Editing a minibinder against the endonuclease VapC

The target was the bacterial tRNA(fMet)-specific endonuclease VapC, a toxin that halts translation by cutting initiator tRNA. The site spanned several helices and the adjoining strands and loops, mixing hydrophobic surface with charged patches.

Target sequence: MFFRGHPEVTARFAAYLARYKKINTSIVTYYEIISGLKHMDAHKKMAAFLTFISKNRVLSLTRQSVIISAEIYAELRAEGKLLDDMDLLIAGIAIANDLVLVTHNRTHFERIKQLETEDWSGK

The starting binder, a 92-residue design with four helices: QPLTPDEQKAADIYERMKNSKDPKKDAAELFKLLAEMREKAEKEGKVNKYIASGRVSDDFWDGFDYFVDILGDDEELVANALMYLIFLLAQQ

The two are predicted to dock like this:
């Protein structure tokens, strides 16, 4: 079922909104949502998504973020620890913008030494 | 750290939604509260240092379907619910 969040995660999200007006997300997440919406021809969801976009920040791929992702790719491939391309692009965006990636999957992302992460699930 | 009253209220509404007789009312209450907390946030000169980004999953689409179904044509409430769903992507 949908509600897999914990009350603790909901409380952390509420605390986050009490401090900031806009969330930051990435063009990678944007792409995956909008490609799914176009596949489904989902007009109500598209309208809500565009309203969300108007109120928040979607951080873009840039030459700087892509170069960072490419450097991480080369390092991880040499070590046999390669991550999926989309995860590398997300990491590059976060690093290029000096942002902390909120993730429950810190063991997954800890391979990327340049990336700061925080786990808001309380663990 | 102890929760503030508003943070506790958000958590309480979420718990109530699990077995709610009126999930539309509870969801609307939650996302209106979160929007109000966001509006009260005075972050002049403070930069948001966080990014919430993750890979879109079937759970995300199930949640999006759910909130569209129960919140109907209230685009603003659905957009607020979507903001929460994107945060949940990061929490896999």
């Amino acid at each position: 079922m949908f509600f897999r969040g914990h009350p603790e995660v909901t409380a952390r999200f509420a605390a986050y909104l009490a401090r900031y007006k806009k969330i930051n997300t990435s063009i990678v997440t944007y792409y995956e949502i909008i490609s799914g919406l176009k596949h489904m021809d989902a007009h109500k969801k598209m309208a809500a998504f565009l309203t969300f976009i108007s109120k928040n920040r979607v951080l873009s791929l840039t030459r700087q973020s892509v170069i960072i992702s490419a450097e991480i790719y080369a390092e991880l491939r040499a070590e046999g620890k390669l991550l999926d391309d989309m995860d590398l692009l997300i990491a590059g965006i976060a690093i290029a913008n000096d942002l902390v990636l909120v993730t429950h999957n810190r063991t997954h992302f800890e391979r990327i030494k340049q990336l700061e992460t925080e786990d808001w699930s309380g663990k | 750290q102890p929760l503030t009253p508003d943070e506790q209220k958000a958590a309480d509404i979420y718990e109530r939604m699990k077995n709610s007789k009126d999930p539309k009312k509870d969801a609307a209450e939650l996302f209106k509260l979160l929007a109000e907390m966001r509006e009260k946030a005075e972050k002049e000169g403070k930069v948001n240092k966080y990014i919430a980004s993750g890979r879109v999953s079937d759970d995300f689409w199930d949640g999006f379907d759910y909130f569209v179904d129960i919140l109907g044509d209230d685009e603003e409430l659905v957009a607020n619910a979507l903001m929460y769903l994107i945060f949940l992507l990061a929490q896999q």

All structures were predicted, and every binding outcome was computed from those models rather than measured. Each round edited the best design so far, called the parent sequence, and was compared with it.

Round 1 combined Y14->L and M83->F, and predicted affinity stayed about level. In the binder's first helix, leucine kept the tyrosine's contacts with target F3 and T10 but no longer reached P7. In the fourth helix, phenylalanine still lay against target L17, I23 and F52, trading F13 for N56. Both new side chains could apparently occupy these surfaces, with no net advantage. Neither edit was kept.

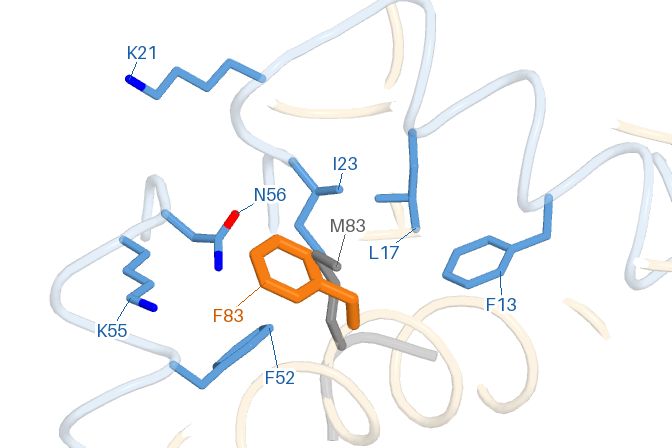
M83->F, with the old side chain in gray, the new one in orange, and target residues including F13, L17, I23, F52 and N56 in blue. The close-ups each come from a single predicted structure, whose polar contacts are dashed; some don't hold up in repeat predictions, and the text doesn't count them.

In round 2, K18->Q with N48->S was predicted to strengthen binding. Binder position 18 had no steady target contact before or after. In the long loop following the second helix, serine preserved the asparagine's hydrogen bond to target Y16 and its packing against Y16 and Y20. A hydrogen bond to the target's K22 backbone gave way to one from the binder backbone to N24. The shorter polar residue may have seated the loop better, though the two edits were not tested apart. Both entered the parent sequence.

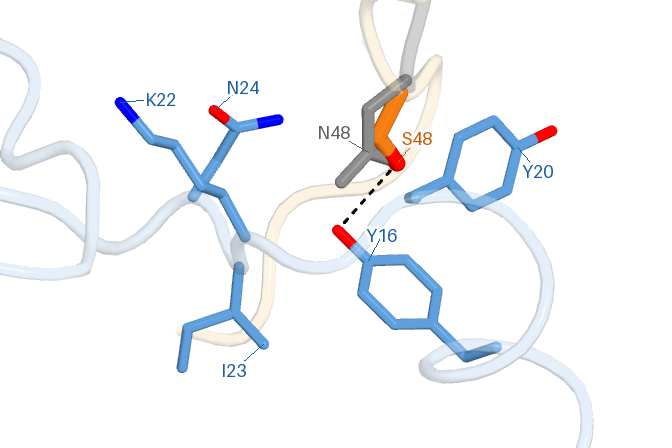
N48->S beside target Y16, Y20, K22 and N24.

Round 3 paired Y50->K with M83->F and came out behind in the prediction. The binder's loop tyrosine had rested against target Y16, V100, V102, E118 and W120, and hydrogen-bonded to E118. Lysine kept only packing against L99 and a backbone bond to V100. Phenylalanine 83 retained the methionine's contacts and added target L17. Since M83->F had been part of a neutral pair earlier, losing the broad aromatic face at 50 was the likelier cause. The pair was dropped.

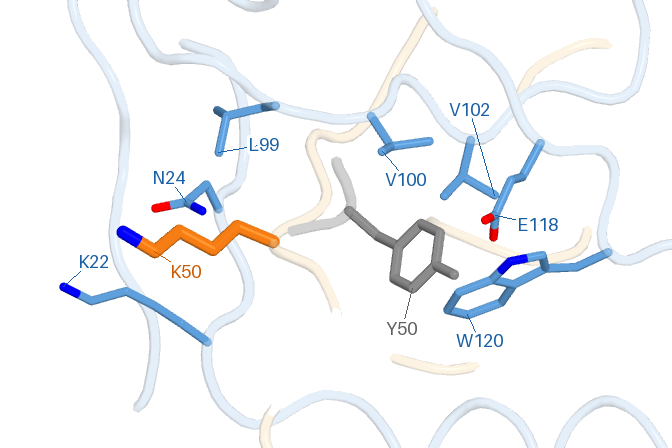
Y50->K with target L99, V100, V102, E118 and W120.

Round 4 tested A41->Y alone, with little change in predicted affinity. This binder loop alanine had touched target A18 and K21, whereas tyrosine touched only A18. The extra bulk found no new partner, and alanine stayed.

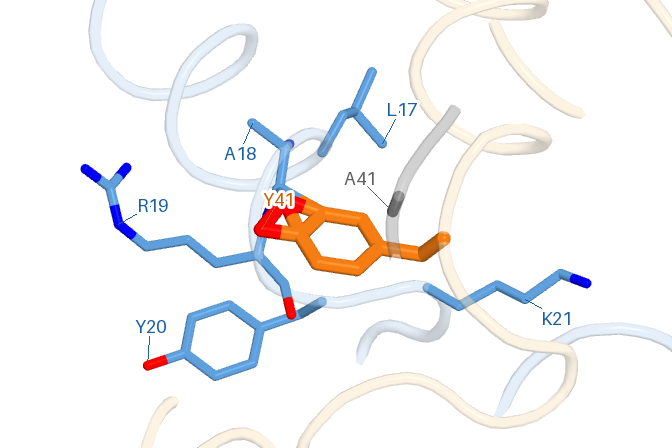
A41->Y near target A18 and K21.

The edits of round 5, F60->V and D73->H, were predicted to destabilize the complex. Phenylalanine in the binder's third helix had leaned on target I33, which the shorter valine did not steadily reach. Histidine gave up the salt bridge between the binder's loop aspartate and target K44. Either loss could have mattered, and both edits were discarded.

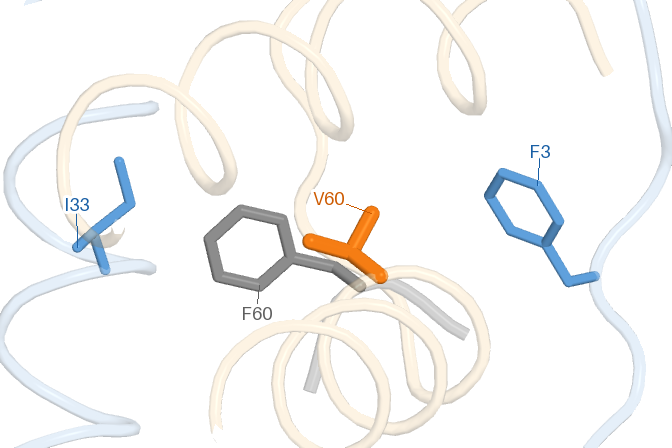
F60->V with target F3 and I33.

With A52->F and Q91->N in round 6, predicted affinity rose. The binder's loop alanine had contributed only backbone hydrogen bonds, to target N24 and T25. Phenylalanine kept these and placed its ring among target Y16, I23, V102 and W120, apparently filling a hydrophobic space that a methyl group could not. Near the binder's end, glutamine had only grazed target N105, while asparagine settled against W120 and hydrogen-bonded to its backbone. Both edits made new contacts, so the credit could not be divided. Both were carried forward.

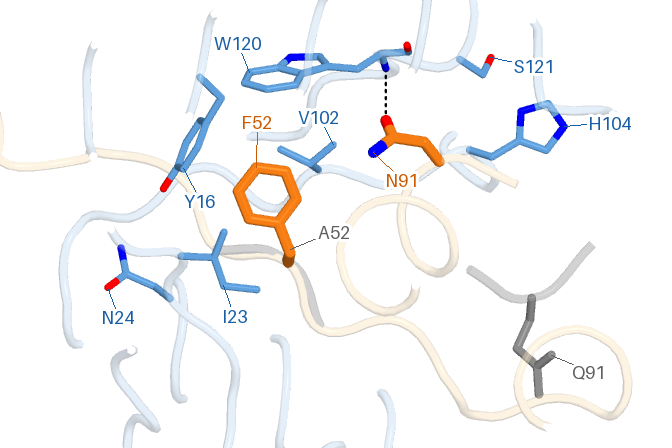
A52->F and Q91->N among target Y16, I23, V102 and W120.

Round 7 made the charge reversal K46->E, and the prediction hardly moved. The binder's loop lysine had sat close to the like charge of target R19. Glutamate formed a salt bridge with that arginine, keeping the backbone bond to it and the packing on Y20. Surface salt bridges often gain little because they compete with water, which may have applied here. The parent sequence kept its lysine.

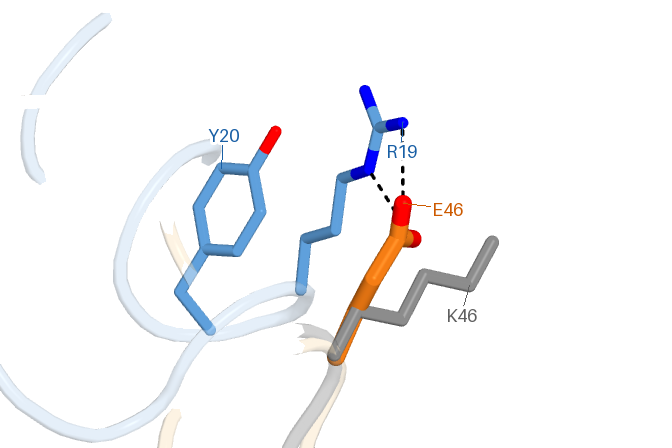
K46->E next to target R19 and Y20.

In round 8, E42->W together with A79->I was expected to reduce affinity. The binder's loop glutamate had just brushed target K21, and tryptophan found no steady partner. In the fourth helix, isoleucine kept the alanine's contact with target T51 but exchanged A48 for F52. Nearby binder residues E75 and V78 lost their contacts with target A47 and A48, suggesting that the branched side chain nudged the helices apart. Neither edit was retained.

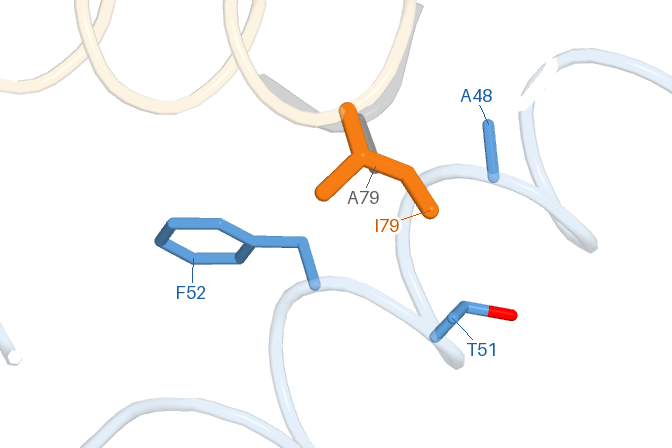
A79->I facing target A48, T51 and F52.

Predicted affinity fell in round 9, whose only edit was A10->K. Alanine in the binder's first helix had lightly touched target T10 and A14, and lysine made no steady contact. Packing shifted elsewhere, including the loss of binder A11's contact with target P7. A long charged side chain may have fitted poorly here, but the contacts gave no clear explanation. Alanine remained.

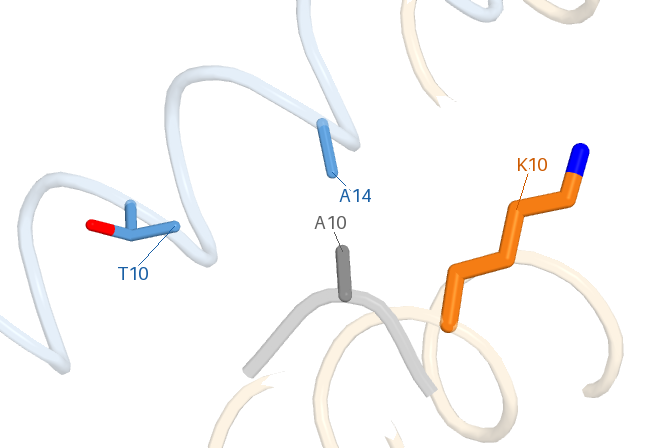
A10->K near target T10 and A14.

Round 10 brought F64->R and L82->V, which were predicted to weaken binding. Phenylalanine in the binder's third helix had packed along target K45, and arginine in its place put two positive charges side by side. In the fourth helix, valine still touched target F49 and F52, as leucine had. Repulsion was a plausible cause, although the smaller valine may also have filled its space less well. Both were set aside.

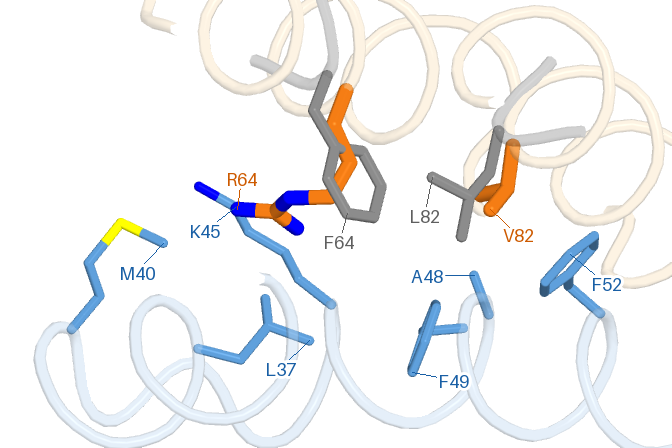
L82->V and F64->R with target K45, F49 and F52.

L34->A and F52->Y, in round 11, came out behind the parent sequence in the prediction. Shortening the leucine in the binder's second helix removed packing against target A14 and L17, leaving only F13. Tyrosine 52 reproduced the phenylalanine's contacts. The lost leucine packing was the more visible explanation, but a hydroxyl in hydrophobic surroundings could also have carried a cost. The parent sequence was unchanged.

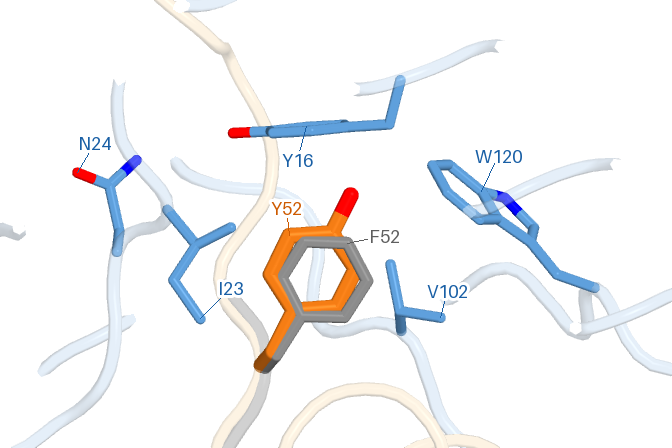
Binder F52->Y among target Y16, I23, V102 and W120.

Round 12 joined R38->D to I51->V, and the pair was expected to reduce affinity. Arginine in the binder's second helix had hydrogen-bonded to the backbone at target K21 and K55. Aspartate still touched L17 and K21 but lost those bonds, being short and unable to donate to backbone carbonyls. Valine kept the loop isoleucine's packing and backbone bonds and added target L59. This pointed toward position 38 without isolating it. Neither edit went forward.

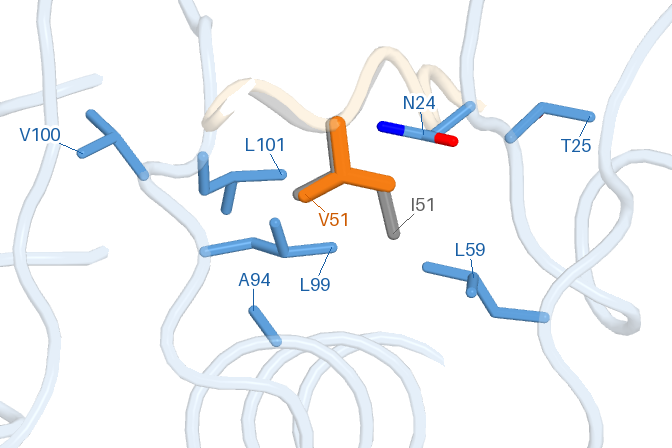
I51->V with target N24, T25, L59, L99 and L101.

Round 13 introduced Y14->R by itself, and it was predicted to stabilize the complex. The binder's tyrosine had hydrogen-bonded to the backbone of target F3. Arginine bonded to the backbone of both F2 and F3, giving up packing on F3 but still lying along H6, P7 and T10. Leucine had been tolerated here in round 1, so the ring seemed dispensable, and the gain probably came from arginine's ability to donate hydrogen bonds to neighboring carbonyls. The edit joined the parent sequence.

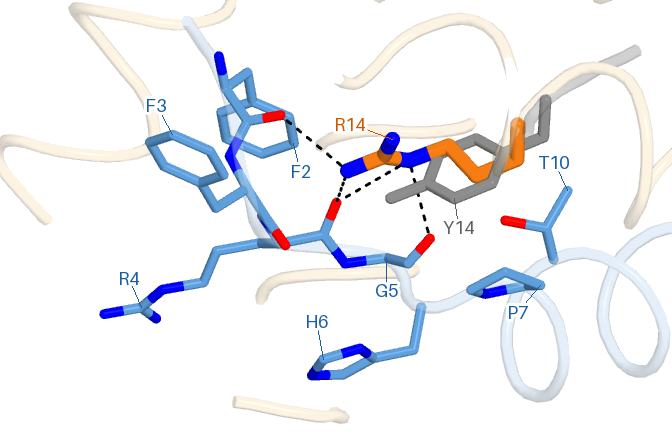
Y14->R alongside target F2, F3, H6, P7 and T10.

In round 14, Q18->L and R55->K were predicted to weaken binding. Leucine 18 packed against target F3 and R4, where glutamine had scarcely touched F3. The binder's loop arginine had formed salt bridges with target E32, D84 and D87 and rested on M86, but lysine made only a glancing contact with E32. Positive charge alone seemed insufficient, perhaps because arginine's longer, forked side chain could span the acidic cluster. The pair was not kept.

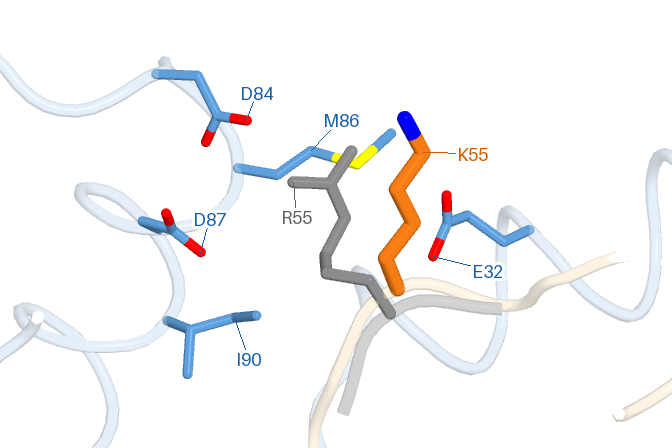
R55->K at target E32, D84, M86 and D87.

Round 15 tried M17->E with I51->Y, and predicted affinity fell. Binder position 17, which by then had no steady contact, gained a hydrogen bond from its backbone to target R4. Tyrosine 51 kept the isoleucine's contacts, reached target S26, I90, I93 and A94, and hydrogen-bonded to the I90 backbone. These added contacts did not explain the decline. Crowding at 51 or a poorly placed charge at 17 was possible, and both edits were dropped.

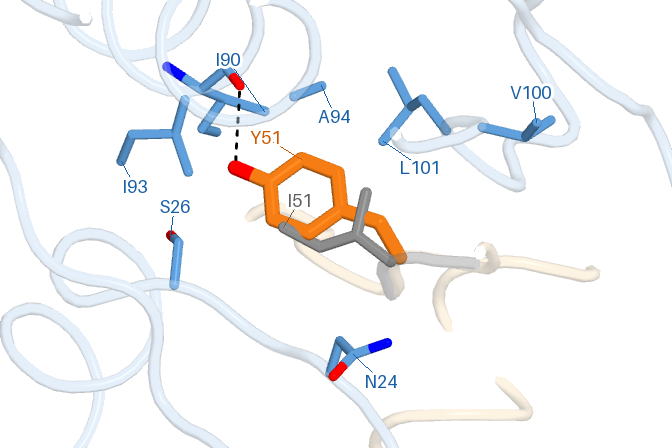
I51->Y among target S26, I90, I93, A94 and L101.

For round 16, R55->E was combined with A79->I, and the result was predicted to destabilize the complex. Glutamate brought a negative charge toward the target's acidic cluster and lost the salt bridges to E32, D84 and D87. Isoleucine 79 again traded target A48 for F52. Each position had figured in an earlier unfavorable pair, so both may have contributed. Neither edit was adopted.

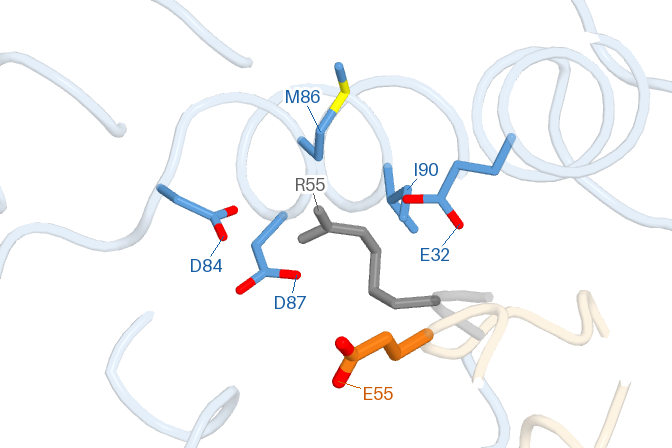
R55->E at target E32, D84, M86 and D87.

Round 17 applied F60->W and Y84->A, which came out behind in the prediction. Tryptophan touched target I33 just as the binder's phenylalanine had, adding no partner. In the fourth helix, alanine stayed against target F13 but lost the tyrosine's hydrogen bond and packing with T10. That loss was the likelier cause, though the larger ring at 60 could not be cleared. Both were discarded.

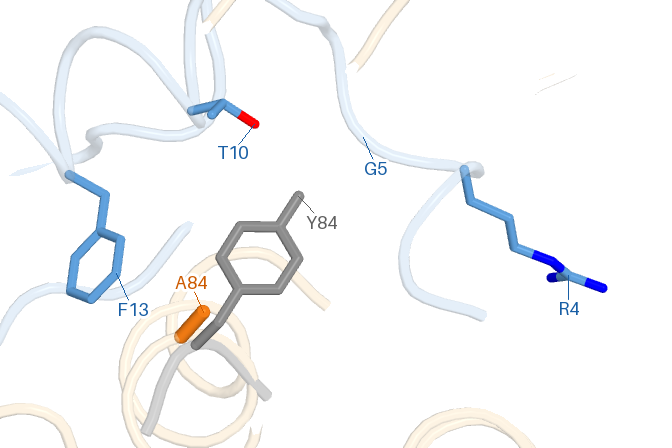
Y84->A near target T10 and F13.

The best design overall came from round 13 and carried Y14->R, K18->Q, N48->S, A52->F and Q91->N. It came out far ahead of the start in the prediction, with a confidently modelled interface.

Final sequence: QPLTPDEQKAADIRERMQNSKDPKKDAAELFKLLAEMREKAEKEGKVSKYIFSGRVSDDFWDGFDYFVDILGDDEELVANALMYLIFLLANQ

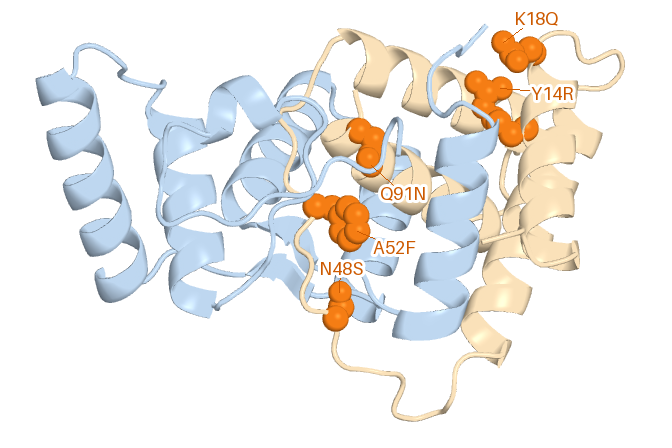
The whole final complex, with the target pale blue, the binder pale orange, and side chains that differ from the start as orange spheres.

The predictions favored a binder whose long loop lay along the target's strands, making backbone hydrogen bonds at N24 and V100 to V102. In that loop they favored serine at 48 by target Y16, aromatic rings at 50 and 52 against Y16, V102 and W120, isoleucine at 51, and arginine at 55 facing E32, D84 and D87. Binder R14 and R38 supplied long hydrogen-bond donors for the target backbone, and N91 rested against target W120. The binder's helices added hydrophobic packing through L34, F60, F64 and L82, with Y84 bonding to target T10. Most of these preferences were inferred from paired edits, and arginine at 14 was the only gain shown in isolation.

The predictions argued against replacing binder R55, even with lysine, and against trimming side chains that packed on the target, removing the acid near target K44, or placing a positive charge beside target K45. They also favored leaving small alanines at binder positions 10 and 79. A larger ring at 41 or a new surface salt bridge at 46 brought no predicted benefit.